User: How does this nanobody sit on the bleomycin resistance protein from Pseudomonadota?

Target sequence: MEHAAPLHATIPVLASLDLDESAAFYSGRLGFTVASRTDDYLIATRDGCELHFWLCGERHIAENTSCYARGDVRALHAEFTQRGLVLPPPVERPWGMRELYVHDPHGNLLKFGEQILTP

Starting nanobody, numbered sequentially: QVQLQESGGGLVQPGGSLRLSCAASGRIFSEARMSWFRQAPGKEREFVAVAVVGTDYTFYADSVQGRFTVSRDDAKNTVYLQMNSLKPEDTAVYYCAIKQFSSGGRLYSYWGQGTQVTVSS

Predicted complex (target, then binder):
């Protein structure tokens, strides 16, 4: 069924306890580019994907925030490890996805997934 | 509350070293984030390094990774920044900051006045 006003994208909004630390982590360790940074907001982009960060004063909010991104999980694991993260290998899940999990410095959880294709 | 005092800045030649100190008065809790930032004239403040009280966690900006080392003396509530292989682009005012949670779960941020580091021949 076609909508008269379709959505064009959804964008994860993550919580940051320190926007400058978040900017350094996402650019240096995860290969994002900082597109915008104000006193209370940060926007980072990579590969046409976009993440937003709001300045948060509550630890539990960051620790319970997550997002899911699709991509080449094995290549991302290799890249992030080369950039200095210590990460366990990707795991294969019963629902047919290979997944990689990254916690940022404030507890936000980034999940990266790709569909496992049977030959 | 928490008050911060940076020291150890100065003038140094390229390739030289400096050690910055930041002494905190007041109560510093476990999991407090003790950070260094810097700001050069006409530029935005940037993150340099962080150490987390009660853990071995440290993290460095790419521009200083491998040259700078952050450390803590928890008995003195002091964080240090050992800066080696200094370059002219490291010239900035360096600020110490502490971010920690109250017993009620709110995040509080405390900042020092800054200490000038100048790397010039």
């Amino acid at each position: 069924m076609e909508h008269a006003a379709p959505l064009h994208a959804t964008i994860p909004v993550l919580a940051s306890l320190d926007l400058d630390e978040s900017a350094a982590f996402y650019s240096g360790r995860l290969g994002f580019t900082v597109a915008s940074r104000t006193d209370d907001y940060l926007i980072a982009t990579r590969d046409g994907c976009e993440l937003h960060f709001w300045l948060c004063g509550e630890r539990h909010i960051a620790e319970n925030t997550s997002c899911y991104a699709r991509g080449d999980v094995r290549a991302l694991h290799a890249e992030f490890t080369q950039r200095g993260l210590v990460l366990p290998p990707p795991v294969e899940r019963p629902w047919g996805m290979r997944e990689l999990y990254v916690h940022d410095p404030h507890g936000n959880l980034l999940k990266f997934g790709e569909q496992i294709l049977t030959p | 509350q928490v008050q911060l005092q940076e020291s150890g800045g100065g003038l140094v030649q390229p390739g030289g070293s400096l050690r910055l100190s930041c002494a905190a008065s007041g109560r510093i809790f476990s999991e407090a984030r003790m950070s260094w930032f810097r700001q050069a004239p006409g530029k935005e403040r940037e993150f340099v390094a962080v150490a987390v009280v009660g853990t071995d966690y440290t993290f460095y900006a790419d521009s200083v990774q491998g040259r700078f080392t952050v450390s803590r003396d928890d008995a003195k509530n002091t964080v240090y920044l050992q800066m080696n292989s200094l370059k002219p682009e490291d010239t900035a005012v360096y600020y110490c900051a502490i971010k920690q949670f109250s017993s009620g779960g709110r995040l509080y941020s405390y900042w020092g006045q800054g200490t000038q580091v100048t790397v010039s021949s």

Model: All structures and outcomes here are computed, not measured. The binder's E31, R33, R45 and K99 form salt bridges with target R59, E21, D20 and D18, respectively. Binder F47 and F59 lie against the target helix around E21 and A24, while F101 and L107 in CDR3 meet target L17 and a nearby loop. This design is the first incumbent, the one to beat.

User: Would E31D with K99R make the binder better?

Model: Probably not; it looks worse. Both keep their salt bridges, to target R59 and D18 respectively. However, binder position 99 loses its hydrogen bond to the target's L17 backbone, and binder L107 also leaves L17. Neither mutation can be blamed individually.

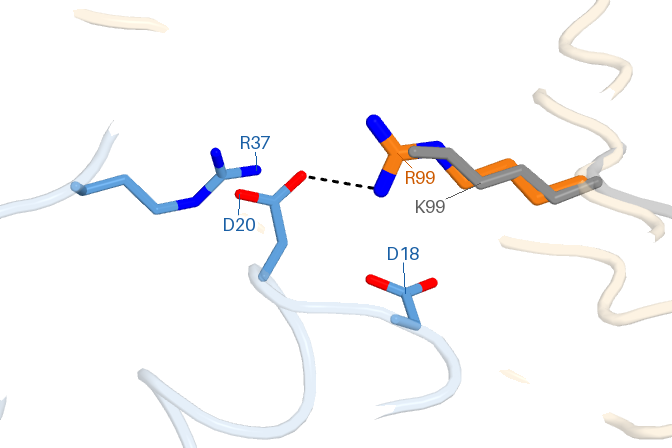
K99R near target D18, D20 and R37, with the old side chain overlaid in gray, the new in orange and target residues in blue. Throughout, dashed lines are the polar contacts of just the one model drawn; a bond that most other predictions lack is treated as absent in the text.

User: Should I order Y57L with F101D?

Model: No, predicted binding drops sharply, and the binder cannot be placed reliably. Y57 in CDR2 only grazes the target, but F101 rests against target L17, E58 and R59. Aspartate may suit that spot poorly, bringing negative charge near E58, though either mutation could be responsible.

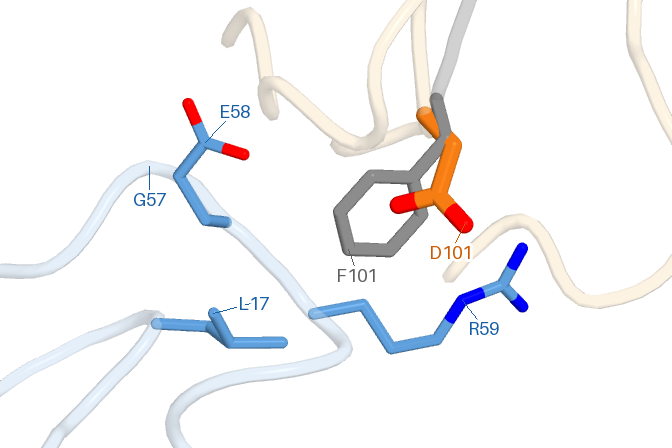
F101D overlaid near target L17, G57, E58 and R59.

User: How does R33G with L107N fare?

Model: Far worse in the prediction, with no trustworthy placement. The pair removes CDR1's salt bridge to target E21 and the leucine lying against target L17 and G57. Either loss could matter.

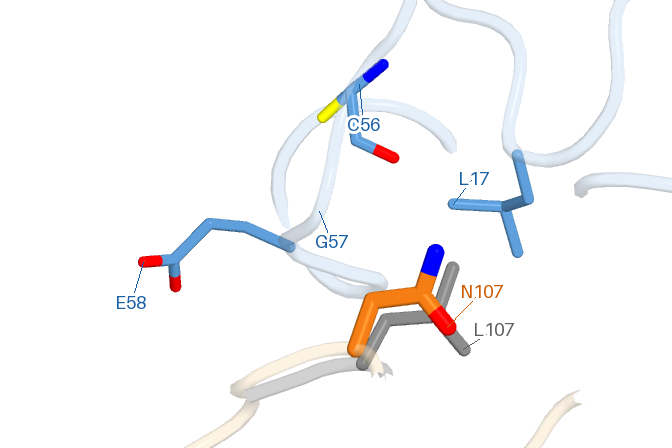
L107N overlaid near target L17, C56, G57 and E58.

User: Is F59Y with G105D worth pursuing?

Model: No, it is predicted to bind far worse, and its position is uncertain. Binder F59 nestles against target E21, A24, F25 and R29, where a hydroxyl might not fit. Alternatively, aspartate replacing CDR3's G105 might repel nearby target E58.

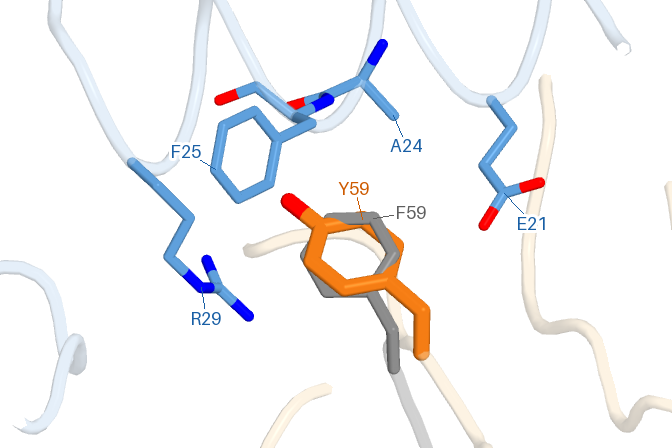
F59Y beside target E21, A24, F25 and R29.

User: Would R33L alone help?

Model: Probably not; it looks far worse, with no dependable binding geometry. Leucine cannot replace arginine's salt bridge to target E21, which suggests that this pairing anchors the binder.

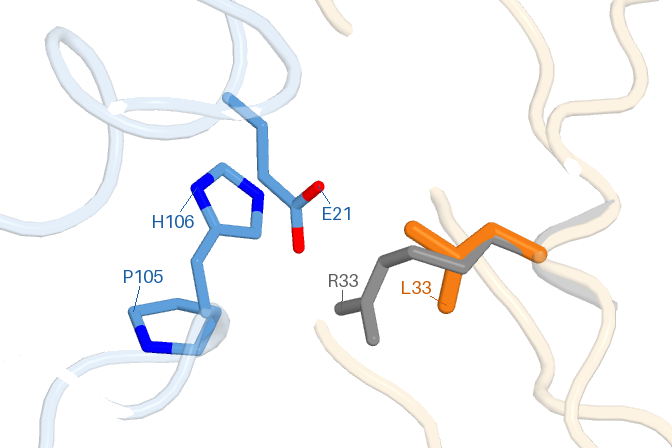
R33L overlaid near target E21, P105 and H106.

User: Does R106L bind better or worse than the incumbent?

Model: Neither; it is predicted to be about the same. This CDR3 arginine only brushes target G57. Leucine settles against target E58 without evident gain, so the positive charge seems dispensable. R106 stays.

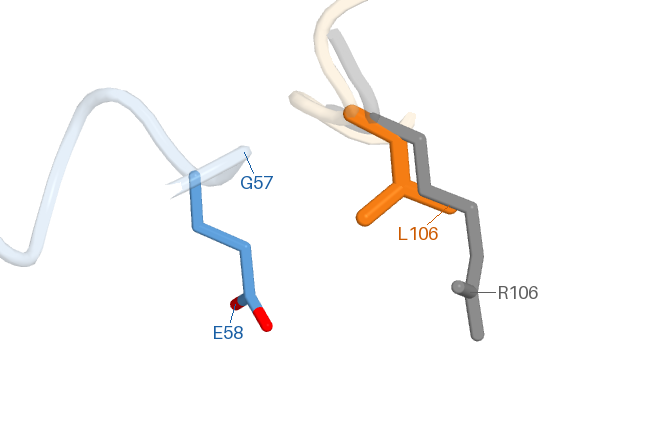
R106L beside target G57 and E58.

User: How does R106N compare?

Model: It is predicted to fare worse. Asparagine skims target G57 just as arginine does, so the contacts don't explain the drop.

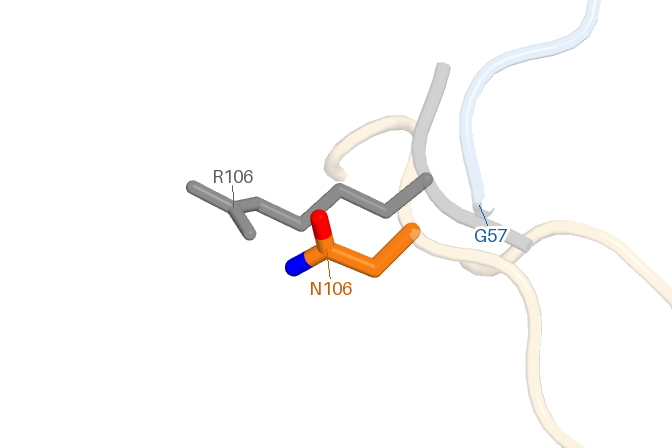
R106N beside target G57.

User: Is R106Y with L107Y worth pursuing?

Model: No, computed binding is far worse, and no convincing arrangement emerges. Binder L107 fits against target L17 and shares a backbone hydrogen bond with target G57. Adjacent bulky rings may disturb that fit, though their effects can't be separated.

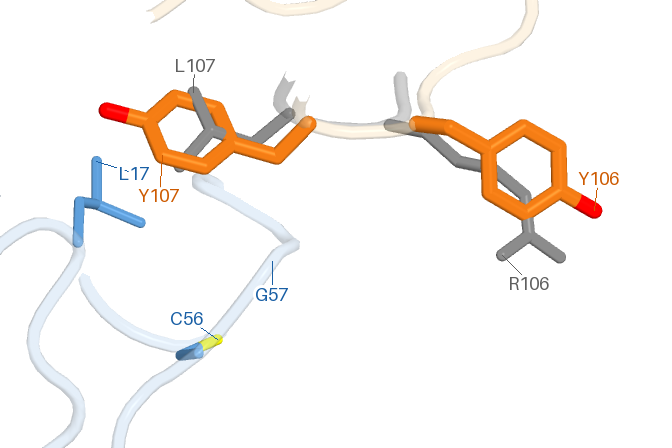
L107Y and R106Y near target L17, C56 and G57.

User: Would F59S with G105S improve things?

Model: Probably not; this candidate looks far worse and cannot be placed with confidence. Serine strips away the ring covering target A24 and F25, a plausible cause, although the new side chain near target G57 may contribute.

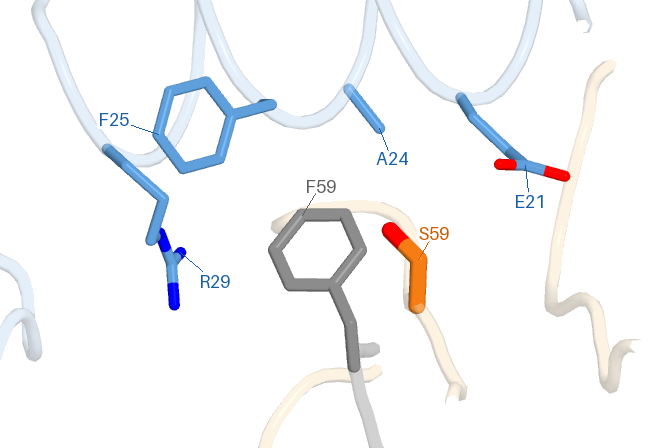
F59S beside target E21, A24, F25 and R29.

User: Should I order L107N by itself?

Model: No, predicted binding drops. Asparagine hydrogen bonds to the target's L17 backbone, but leucine's nonpolar contacts and the backbone bond to target G57 disappear. The drop is milder than with R33G added, again pointing to the importance of binder R33.

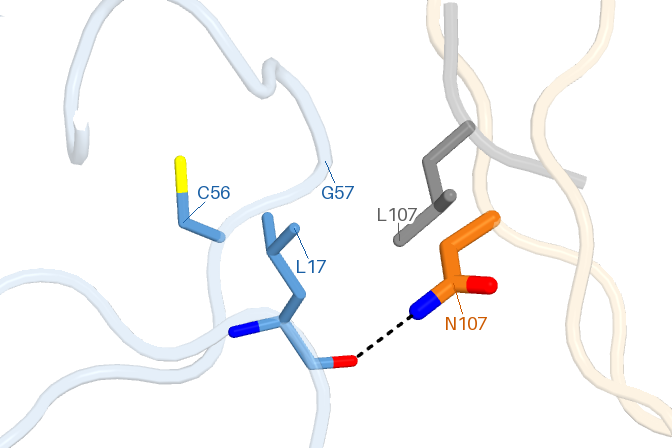
L107N beside target L17, C56 and G57.

User: How does K99R with G105N fare?

Model: Better, by prediction, and it becomes the incumbent. Arginine gives up lysine's bond to the target's L17 backbone but pairs with both target D18 and D20, despite nearing target R37. N105 hydrogen bonds to the target's G57 backbone. Elsewhere, binder R33 and V50 gain contacts, while binder R45 and D62 lose their salt bridges. This candidate alone can't apportion the credit.

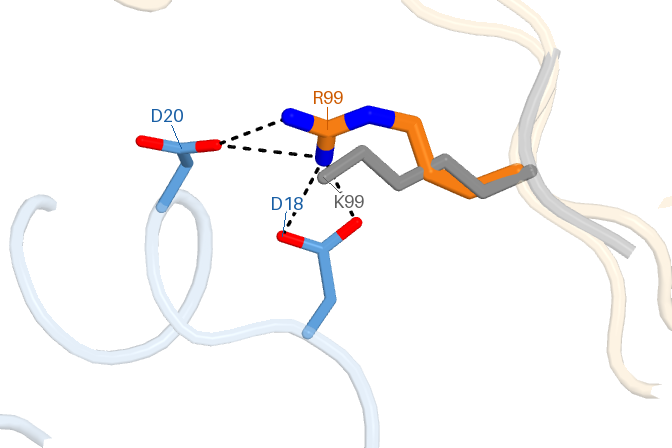
K99R beside target D18 and D20, with the old binder overlaid.

User: Is E31G with R99K worth pursuing from there?

Model: No, it is expected to bind far worse. Lysine still pairs with target D18 and D20, but glycine abandons the salt bridge to target R59. That is the clearest loss, though reversing K99R may also cost something.

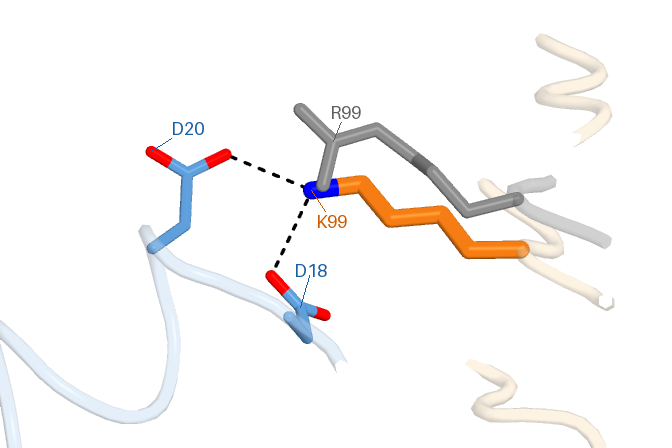
R99K beside target D18 and D20.

User: Would E31D with T55G make it better?

Model: Probably not; it looks worse. Binder position 55 in CDR2 makes no lasting contact either way, while the shorter aspartate loses target R59. It keeps that bridge in the earlier E31D candidate, so reach is only a partial explanation, and glycine might loosen CDR2.

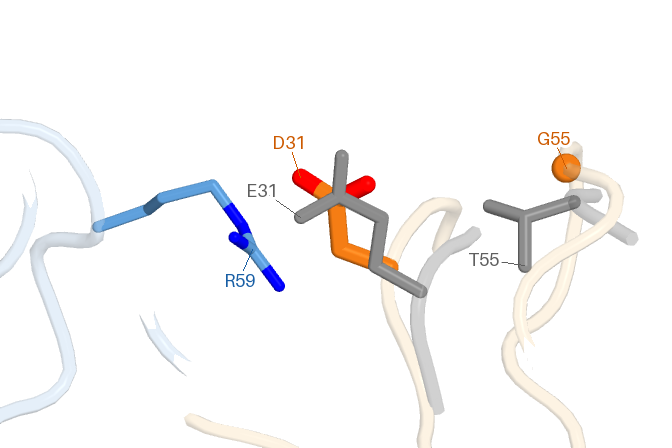
E31D and T55G, shown with target R59.

User: Does F59V bind better or worse?

Model: Far worse in the prediction, with its placement unresolved. Valine is hydrophobic but probably too small to span target E21, A24, F25 and R29 as phenylalanine does.

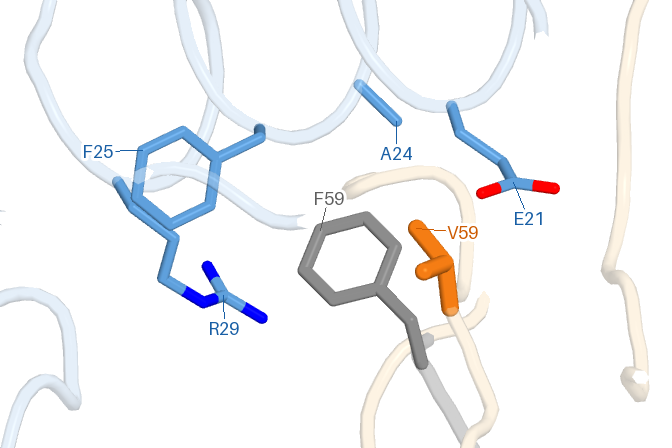
F59V beside target E21, A24, F25 and R29.

User: How does the N105G reversion fare?

Model: About equally, by prediction, so N105 stays. The hydrogen bond to target G57 vanishes at no clear cost. Since this candidate is the starting design plus K99R, arginine probably accounts for the earlier gain.

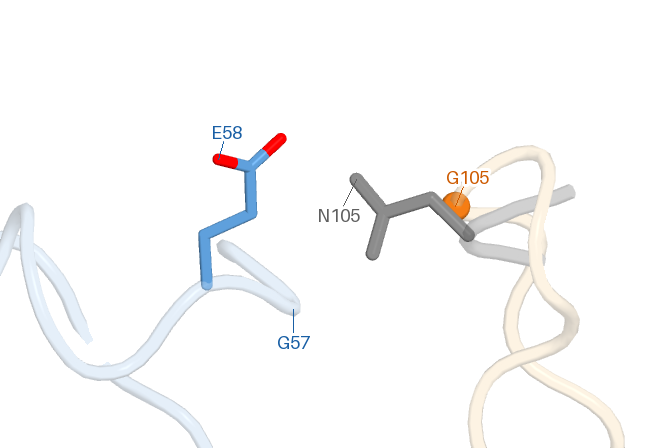
N105G beside target G57 and E58.

User: Is R33M with N105S worth pursuing?

Model: No, modelled binding is far worse, with no credible placement. Methionine might mimic arginine's contact with target L17 and D18, but not its salt bridge to target E21. Serine replaces the asparagine bonding to target G57. Given R33L and N105G, I suspect the lost charge, though serine isn't cleared.

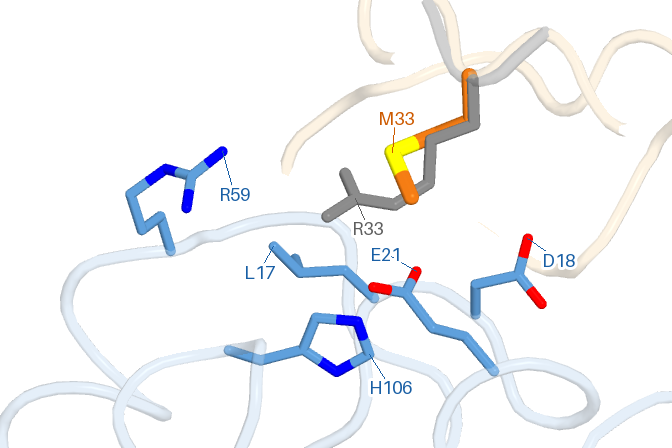
R33M overlaid near target L17, D18, E21, R59 and H106.

User: Would Y57Q make the binder better?

Model: Probably, yes; it looks far better and becomes the incumbent. The tyrosine it replaces hydrogen bonds to target E21 and leans on E21 and target P105, whereas glutamine bonds to the P105 backbone. Binder R33 and F47 close in on E21, and R33 escapes the like charge of target R59. Binder F59 trades target R29 for P105. The slimmer side chain may let its neighbors settle more snugly.

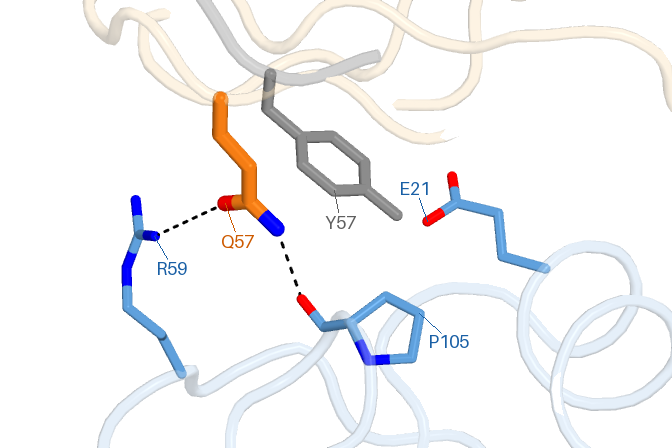
Y57Q beside target E21, R59 and P105.

User: Which design is best overall?

Model: The one carrying Y57Q, K99R and G105N. It is predicted to bind far better than the start, with a confidently modelled interface.

Final sequence: QVQLQESGGGLVQPGGSLRLSCAASGRIFSEARMSWFRQAPGKEREFVAVAVVGTDQTFYADSVQGRFTVSRDDAKNTVYLQMNSLKPEDTAVYYCAIRQFSSGNRLYSYWGQGTQVTVSS

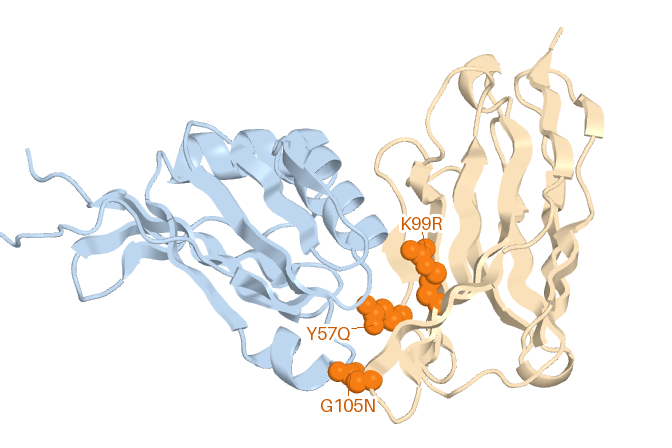
The final complex, with the target pale blue, the binder pale orange and side chains differing from the start as orange spheres.

User: What does this target want from a binder?

Model: The predictions favor positive side chains facing its acidic patch: binder R33 against target E21, and binder R99 spanning target D18 and D20. They also appear to favor glutamate at binder position 31, opposite target R59.

Alongside those charges, they favor phenylalanine at binder position 59, covering target A24 and F25, and glutamine at 57, reaching the target's P105 backbone. Binder L107 and, less certainly, F101 are best kept hydrophobic; both end up against target L55. Binder position 105 accepts glycine or asparagine, and 106 accepts arginine or leucine.

The predictions argue against neutralizing binder R33, shrinking F59, or putting asparagine at 106 or 107. Shortening binder E31 and adding aspartate or tyrosine to CDR3 also look risky, though that evidence comes only from paired mutations.